# Mutating a nanobody against bacterial 8-oxo-dGTP diphosphatase

An arginine surrounded by acidic residues gives this site on bacterial 8-oxo-dGTP diphosphatase its character: a binder approaching it meets both signs of charge at close range. The binder here is a 121-residue nanobody.

Target sequence: MEPIKVTAAIIIKNGKVFIAQRSKDDELSGKWEFPGGKIESGETPQQCLKRELFEEFGIETKILDYFGESIFDYGNKPIHLLSYFAEHLSGELILQVHQNYKWIESGELDKIDWAAADIELAEQLKQRLTK

Starting nanobody: QVQLVESGGGLVQPGGSLRLSCAASGFAFNFYGMNWVRQPPGKGLEWVSDISKHGTDTTYVDSVEGRFTIIRDNDKKMVYLQMTSLKTEDTAVYYCAKDGHPGGGGPFDHEGQGTQVTVSS

Predicted structure:
């Protein structure tokens, strides 16, 4: 069975990284993630990310360079996570389904209670952003 | 609280048809992809099919492609699995499952009690 392709956005503004807290309706409620979603038929990863960020937060974004990928298997449905940097262009953040959001310093990336699928990405990002 | 209630299972002969239903409540149904999974006798859970939150994209495990159709009705908060050309190897308890993330990309994290499908001469 092919892994499910999922996107994640790394949005940096004023030197801080955007992260979002999973919905109260989720089994992983309270865990933090880089927001994104499942790529739908006929979409590029970039189109998917732009759509998901608008749907989940009401924001318009410019999708920038590819950052990295990982494969994570929750047991029954392996996930292929594709991540991209993104720039917030316009729109006020509105939480449509997430519980909360934060803008955090790069040094805090290893202190967040991440959803399991996001841990590797957070580690990679911290290494990239701190010298 | 998430509730998923499956129905429509039963005993059918090979080559027969069944339509399974799943009634969903207690969560923002329209923001989640939905799945059918099954557990054959003496085996673990096997993923069968999924449908995107908008209903525009569906996927199937190879063994059921062309025979099963997943459908959702976001107004009624329902998911269906139309099964045709049933085979003995389709015998299982079938579960409806919610994706763990509103945009997809997480594990499915909530399942109902299931409905038994038995394909036997």
């Amino acid at each position: 069975m092919e892994p499910i392709k999922v996107t994640a956005a790394i949005i940096i503004k004023n030197g801080k990284v955007f992260i979002a807290q999973r919905s109260k309706d989720d089994e992983l409620s309270g865990k933090w993630e880089f927001p994104g979603g499942k790529i739908e038929s006929g979409e590029t990863p970039q189109q998917c990310l732009k759509r998901e960020l608008f749907e989940e937060f009401g924001i318009e974004t410019k999708i920038l360079d590819y950052f990295g990928e990982s494969i994570f298997d929750y047991g029954n449905k392996p996930i292929h996570l594709l991540s991209y940097f993104a720039e917030h262009l316009s729109g006020e953040l509105i939480l449509q389904v997430h519980q909360n959001y934060k803008w955090i310093e790069s040094g805090e990336l290893d202190k967040i209670d991440w959803a399991a699928a996001d841990i590797e990405l957070a580690e990679q990002l911290k290494q990239r952003l701190t010298k | 609280q998430v509730q998923l209630v499956e129905s429509g299972g039963g005993l059918v002969q090979p080559g027969g048809s069944l339509r399974l239903s799943c009634a969903a409540s207690g969560f923002a149904f329209n923001f989640y992809g939905m799945n059918w999974v099954r557990q054959p006798p003496g085996k673990g859970l096997e993923w069968v099919s999924d449908i995107s939150k908008h209903g525009t994209d569906t996927t199937y495990v190879d063994s059921v492609e062309g025979r099963f159709t997943i459908i959702r009705d976001n107004d009624k908060k329902m998911v269906y699995l139309q099964m045709t050309s049933l085979k003995t190897e389709d015998t299982a308890v079938y579960y409806c499952a919610k994706d763990g993330h509103p945009g997809g990309g997480g594990p499915f994290d909530h399942e109902g009690q299931g409905t038994q499908v038995t394909v036997s001469s």

All structures and binding effects are predicted by computation, and none comes from experiment. Numbering is sequential along each chain, without an antibody scheme. Target residues are labelled as such, and all others belong to the nanobody.

The arginine is target Arg22, which initially touches Gly100 and His101. Each mutant is made from, and compared with, the baseline, meaning the best design so far.

## p.Lys53His/p.Gly104Gln

The mutant p.Lys53His/p.Gly104Gln ranks lower than the starting design. Lys53 forms salt bridges with target Glu52 and Glu55, while Gly104 grazes target Lys38. The mutant cannot be placed reliably. A shorter, mostly neutral histidine may forfeit the bridges, or glutamine may crowd the loop.

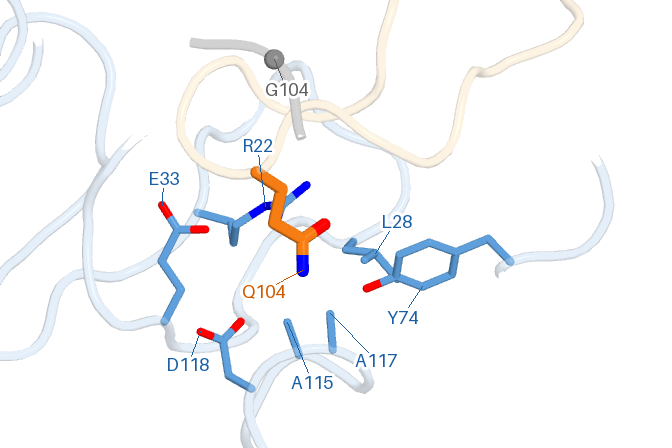
p.Gly104Gln laid onto the earlier pose, with the old side chain gray, the new one orange and target residues, including Arg22, Glu33 and Asp118, blue. These views use one predicted model apiece and draw its polar contacts as dashes; the description keeps to bonds found in a majority of the models.

## p.Thr56His/p.Gly100Asp

With p.Thr56His/p.Gly100Asp, the design is superior by the score and becomes the baseline. Gly100 offers target Arg22 a backbone hydrogen bond. Asp100 instead forms a salt bridge with it and hydrogen-bonds to the backbone of target Glu27, perhaps outweighing repulsion from target Asp26 and Glu27. Thr56 only brushes target Glu40 and His56 has no steady partner, but neither mutation is tested alone.

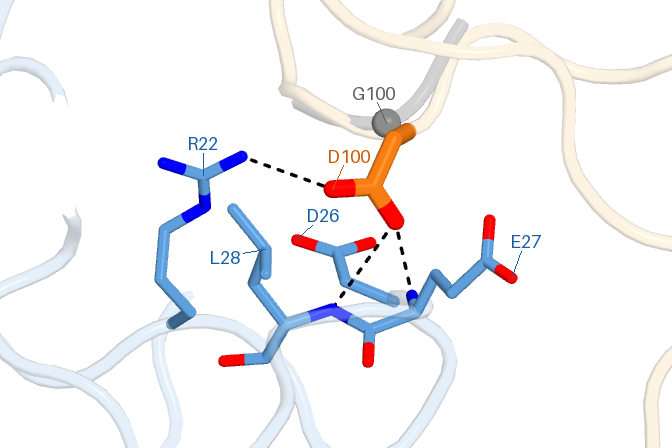
p.Gly100Asp with target Arg22, Asp26, Glu27 and Leu28.

## p.Lys98Arg

Although it conserves charge, p.Lys98Arg is predicted to diminish binding. Lys98 pairs with target Asp26 and hydrogen-bonds to the backbone of target Asp25. Arginine yields no dependable pose, suggesting that its broad guanidinium group fits poorly where lysine's compact amine sits.

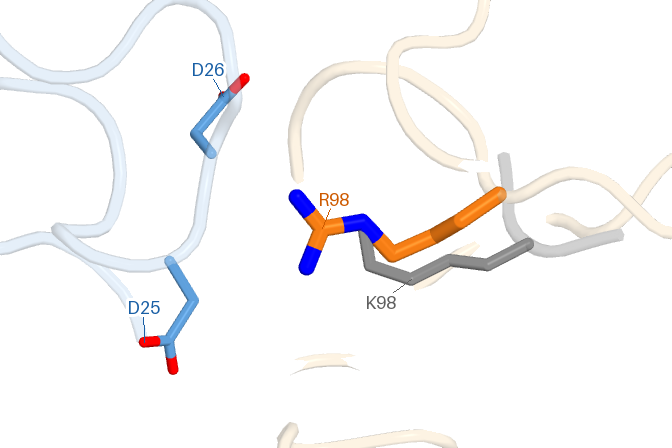
p.Lys98Arg beside target Asp25 and Asp26.

## p.Tyr32Arg/p.Pro102Asn

The pair p.Tyr32Arg/p.Pro102Asn is inferior by the score. Tyr32 hydrogen-bonds to target Asp26 and rests against target Val97, whereas Pro102 has no consistent contact. The mutant's placement is uncertain, and losing either the aromatic ring or proline's rigidity could be responsible.

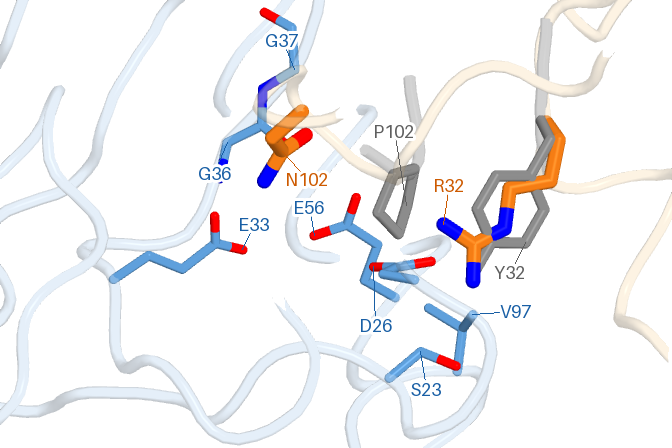
p.Tyr32Arg/p.Pro102Asn laid onto the earlier pose, with target Asp26, Glu33 and Val97.

## p.Ala28Lys/p.His54Arg

The mutant p.Ala28Lys/p.His54Arg ranks about level with the baseline and is not kept. Ala28 scarcely reaches target Val97, while Lys28 hydrogen-bonds to the backbone of target Gln96. Arg54 trades histidine's hydrogen bonds to target Glu40 and Glu55 for salt bridges with target Glu40 and Glu43, but lies near the positive target Arg51. Gains and costs may cancel.

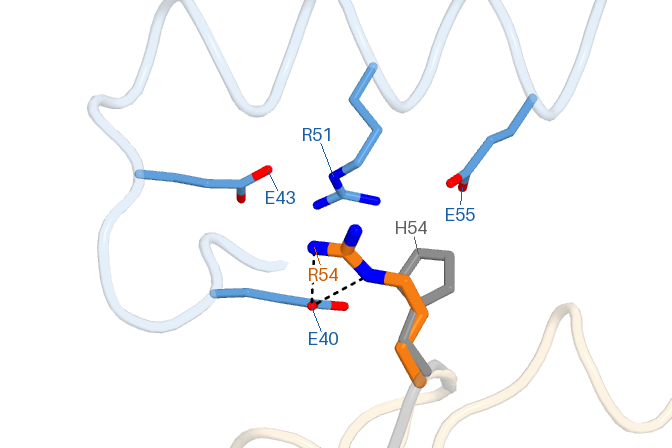
p.His54Arg among target Glu40, Glu43, Arg51 and Glu55.

## p.Phe27Gly/p.Lys53Arg

After p.Phe27Gly/p.Lys53Arg, the design ranks far lower. No trustworthy pose emerges. Glycine removes the ring that lies against target Asp25, and arginine may disturb the salt bridges of Lys53 or sit less comfortably beside target Arg51.

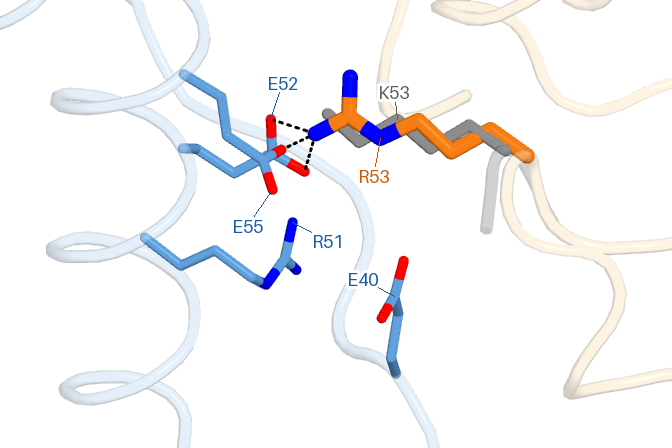
p.Lys53Arg with target Glu40, Arg51, Glu52 and Glu55.

## p.Pro102Leu

On its own, p.Pro102Leu leaves predicted binding essentially unchanged, so proline stays. Leucine reaches target Val6, whereas proline has no stable partner. The added hydrophobic contact may merely offset a more flexible loop.

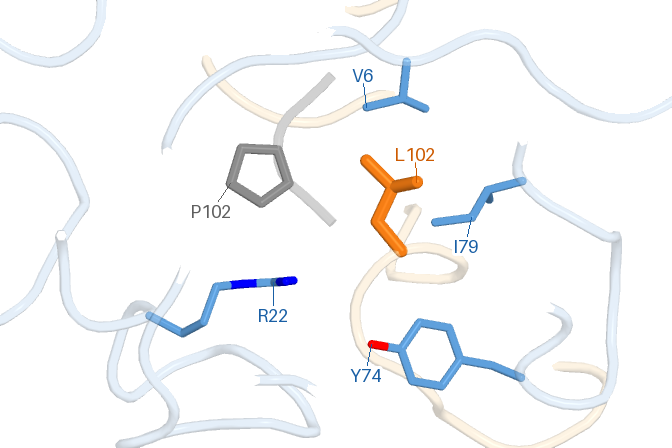
p.Pro102Leu near target Val6, Tyr74 and Ile79, with the old binder laid onto the new pose.

## p.His101Arg

The single mutation p.His101Arg is predicted to boost binding greatly and joins the baseline. In the preceding design, His101 only skims target Arg22, Glu33 and Gly36. Arg101 forms salt bridges with target Glu33 and Asp118, hydrogen-bonds to the backbone of target Phe34 and lies against target Arg22.

Arginine's reach and charge appear to suit this acidic pocket, where the carboxylates probably compensate for two neighbouring positive charges. Elsewhere, Asn35 gains a hydrogen bond to target Lys77, Ser52 meets target Glu40 and Pro102 meets target His98.

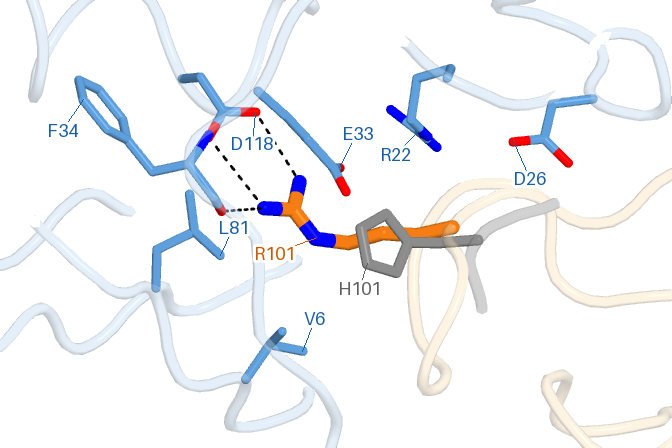
p.His101Arg with target Arg22, Glu33, Phe34 and Asp118.

## p.Arg101Ser

The p.Arg101Ser mutant is far inferior by the score. Serine makes only glancing contact with target Arg22, Asp26 and Glu33, and both of arginine's salt bridges disappear. A new bridge from Asp99 to target Lys38 evidently cannot replace them.

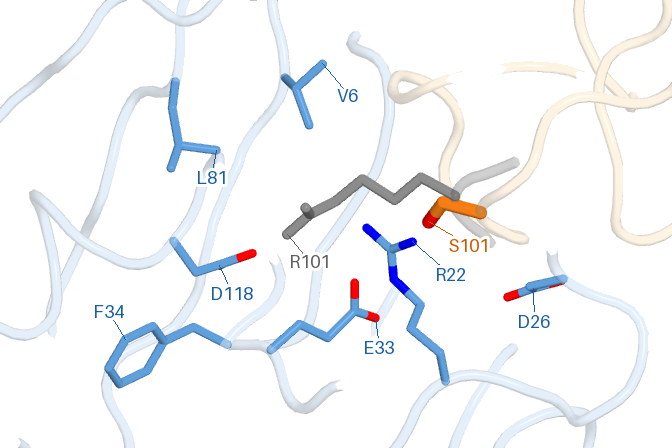
p.Arg101Ser with target Arg22, Asp26, Glu33 and Asp118.

## p.Tyr32His/p.Pro102Leu

Together, p.Tyr32His/p.Pro102Leu are predicted to diminish binding sharply. His32 loses tyrosine's hydrogen bond to target Asp26 and most of its packing. Leu102 contacts target Val6 and Arg22, the pose shifts, and Asp50 loses its bridge to target Lys38. Leucine alone is neutral on an earlier baseline, which points toward position 32, although leucine could behave differently beside Arg101.

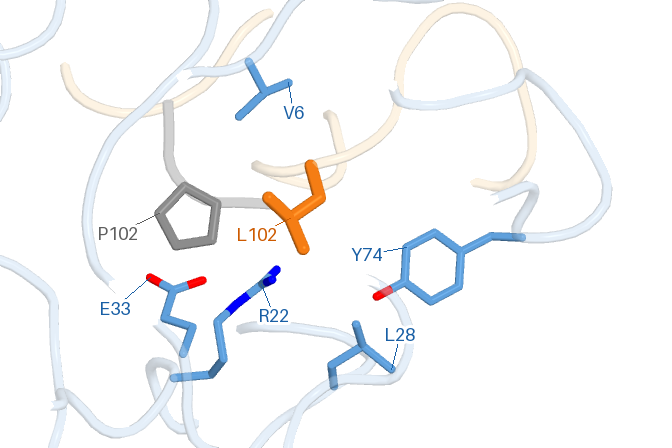
p.Pro102Leu near target Val6 and Arg22, with the old binder laid onto the new pose.

## p.Tyr32Arg/p.Gly106Ala

The combination p.Tyr32Arg/p.Gly106Ala ranks much lower. Arg32 gains a salt bridge with target Asp26 but gives up tyrosine's packing against target Asp26 and Val97. Position 106 touches the target only lightly in either form. Charge may be a poor substitute for the ring, or alanine may restrict a backbone that needs glycine.

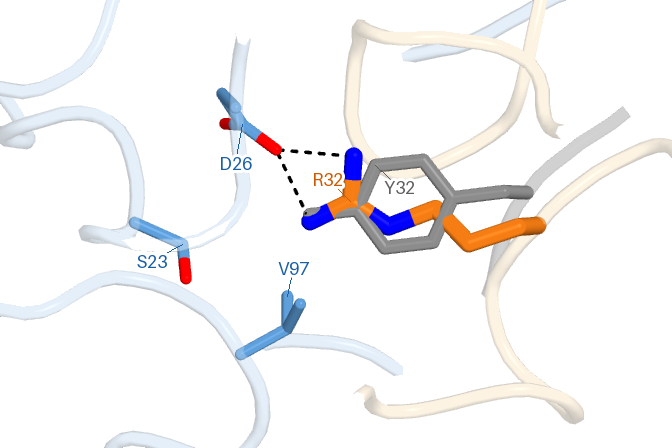
p.Tyr32Arg with target Ser23, Asp26 and Val97.

## p.Arg101Ile/p.Phe108Asn

With p.Arg101Ile/p.Phe108Asn, the design is greatly inferior by the score. Isoleucine cannot pair with the pocket's acids and merely grazes target Arg22. Asn108 replaces packing against target Asn76 and Lys77 with a hydrogen bond to the latter. Both changes may contribute.

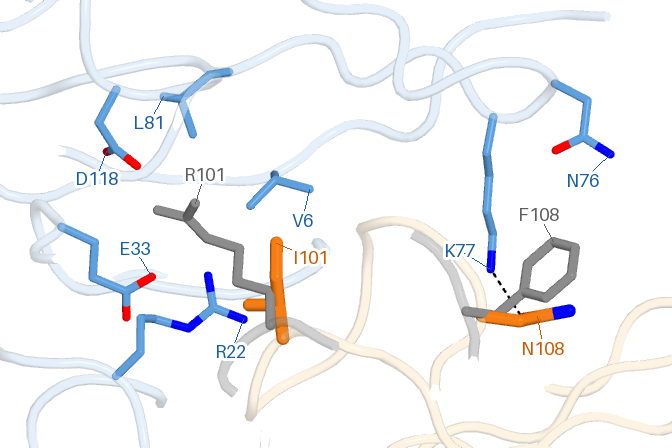
p.Arg101Ile/p.Phe108Asn with target Glu33, Asn76, Lys77 and Asp118.

## p.His54Lys/p.Arg101Phe

The mutant p.His54Lys/p.Arg101Phe ranks far lower than the baseline. Its position on the target is unresolved. Phenylalanine supplies bulk without arginine's charge or side-chain hydrogen bonds, and lysine may not reproduce the contacts of His54 with target Glu40 and Glu55.

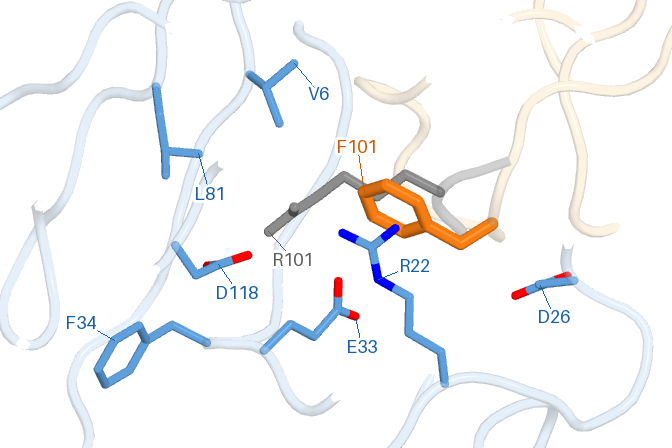
p.Arg101Phe with target Arg22, Glu33, Phe34 and Asp118.

## p.Arg101Ala

Truncation by p.Arg101Ala is predicted to diminish binding severely. Alanine keeps only faint contact with target Arg22 and Asp26. As with serine, Asp99 gains a bridge to target Lys38 without rescuing the design, supporting the inference that the pocket needs a long, positive side chain.

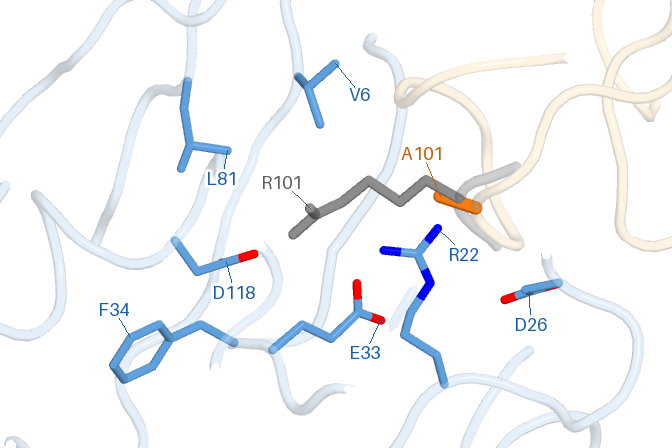
p.Arg101Ala with target Arg22, Asp26, Glu33 and Asp118.

## p.Phe108Tyr

The p.Phe108Tyr mutant ranks higher and is carried forward. Phenylalanine lies against target Asn76 and Lys77, and tyrosine retains only the latter. Trp47 gains packing with target Ile4 and Lys77, and Ser52 with target Lys38, while Phe27 leaves target Asp25 and Tyr32 loses its hydrogen bond to target Asp26. The new hydroxyl has no evident partner, so the benefit may be indirect.

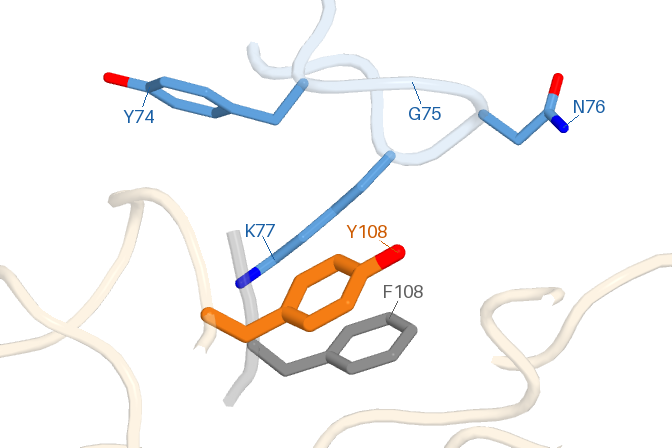
p.Phe108Tyr beside target Tyr74, Gly75, Asn76 and Lys77.

## p.Tyr32Trp/p.Gly105Ser

The double mutation p.Tyr32Trp/p.Gly105Ser is far inferior by the score. In the baseline, Tyr32 leans on target Val97 and Gly105 brushes target Val6, Tyr74 and Ile79. Enlarging both leaves no reliable pose, possibly through crowding or an altered loop shape.

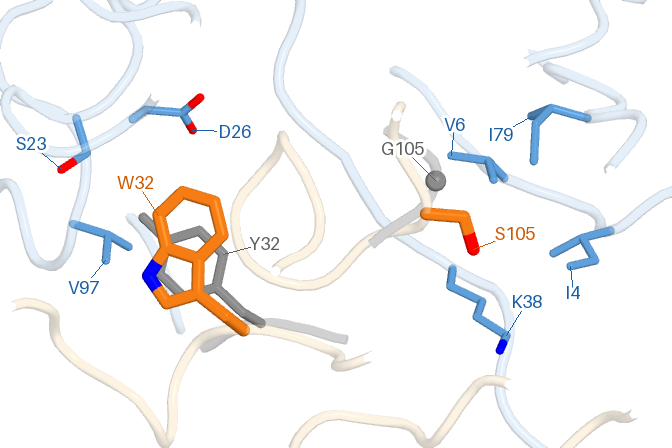
p.Tyr32Trp/p.Gly105Ser with target Val6, Asp26, Ile79 and Val97.

## p.His56Arg/p.Tyr108Trp

The pair p.His56Arg/p.Tyr108Trp is predicted to boost binding, and both mutations enter the baseline. Arg56 keeps histidine's packing and backbone hydrogen bond with target Glu40, while approaching the like-charged target Arg51. Trp108 only grazes target Tyr74 and Lys77, whereas tyrosine packs against that lysine. These contacts do not explain the gain.

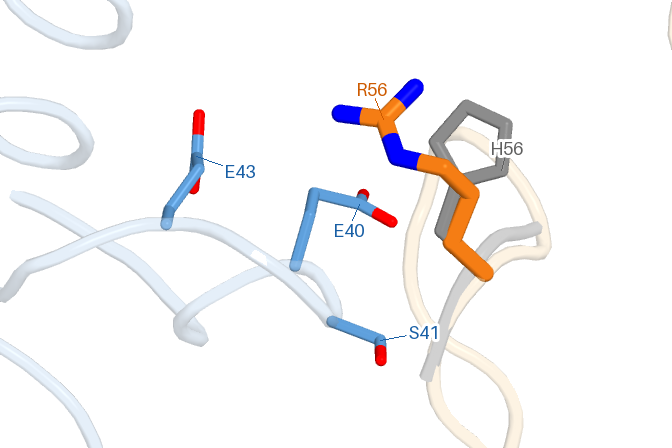
p.His56Arg near target Glu40, Ser41 and Glu43.

## p.Asp50Leu/p.Gly105Met

Carrying p.Asp50Leu/p.Gly105Met, the design ranks far lower. Leucine abolishes the salt bridge from Asp50 to target Lys38. Met105 adds packing with target Val6 and Ala117, but Asn35 loses its hydrogen bond to target Lys77. The added hydrophobic contact apparently cannot repay the lost polar contacts or glycine's flexibility.

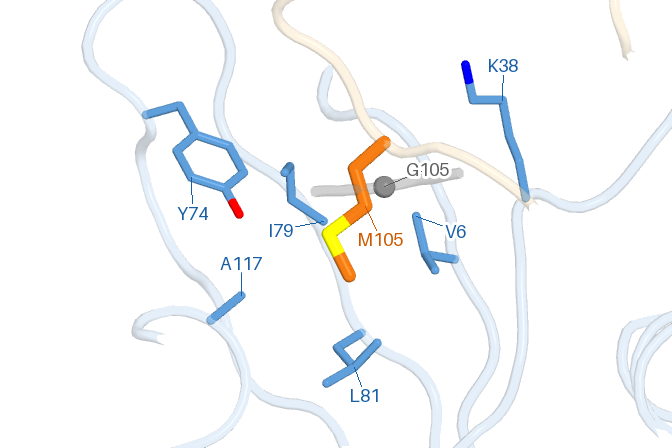
p.Gly105Met with target Val6, Tyr74, Ile79 and Ala117.

## The design with p.Thr56Arg/p.Gly100Asp/p.His101Arg/p.Phe108Trp

The best design overall carries these four mutations. It ranks far higher than the start, and its interface is predicted with confidence.

Final nanobody: QVQLVESGGGLVQPGGSLRLSCAASGFAFNFYGMNWVRQPPGKGLEWVSDISKHGRDTTYVDSVEGRFTIIRDNDKKMVYLQMTSLKTEDTAVYYCAKDDRPGGGGPWDHEGQGTQVTVSS

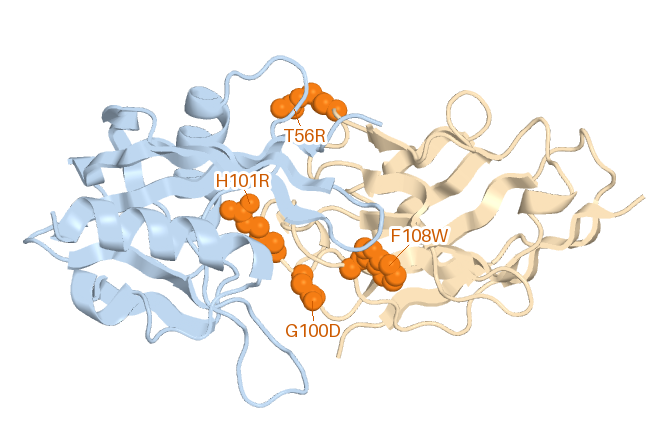
The final complex, with the target pale blue, the nanobody pale orange and side chains differing from the start as orange spheres.

## What this target wants from a binder

The predictions most clearly favor arginine at position 101. In the final model it lies against target Arg22, forms a salt bridge with target Glu33 and hydrogen-bonds to the backbones of target Thr7 and Phe34. Histidine, serine and alanine all rank far lower there, as do double mutants containing isoleucine or phenylalanine.

Complementary charges surround this anchor. Lys53 faces target Glu52 and Glu55, Asp50 and Asp57 face target Lys38, and Asp99 faces target Lys77. Ser52, His54 and Arg56 gather around target Glu40. The predictions also favor lysine over arginine at 98, tyrosine at 32 against target Val97, and tyrosine or tryptophan at 108. Support for Arg56, Asp100 and Trp108 comes only from paired mutations, and the last two have no firm contact in the final model.

The predictions argue against replacing Tyr32, Lys53 or Asp50 and against enlarging Gly104, Gly105 or Gly106, although this evidence also rests on double mutants. Above all, they favor keeping the long, positive side chain of Arg101 in the acidic pocket.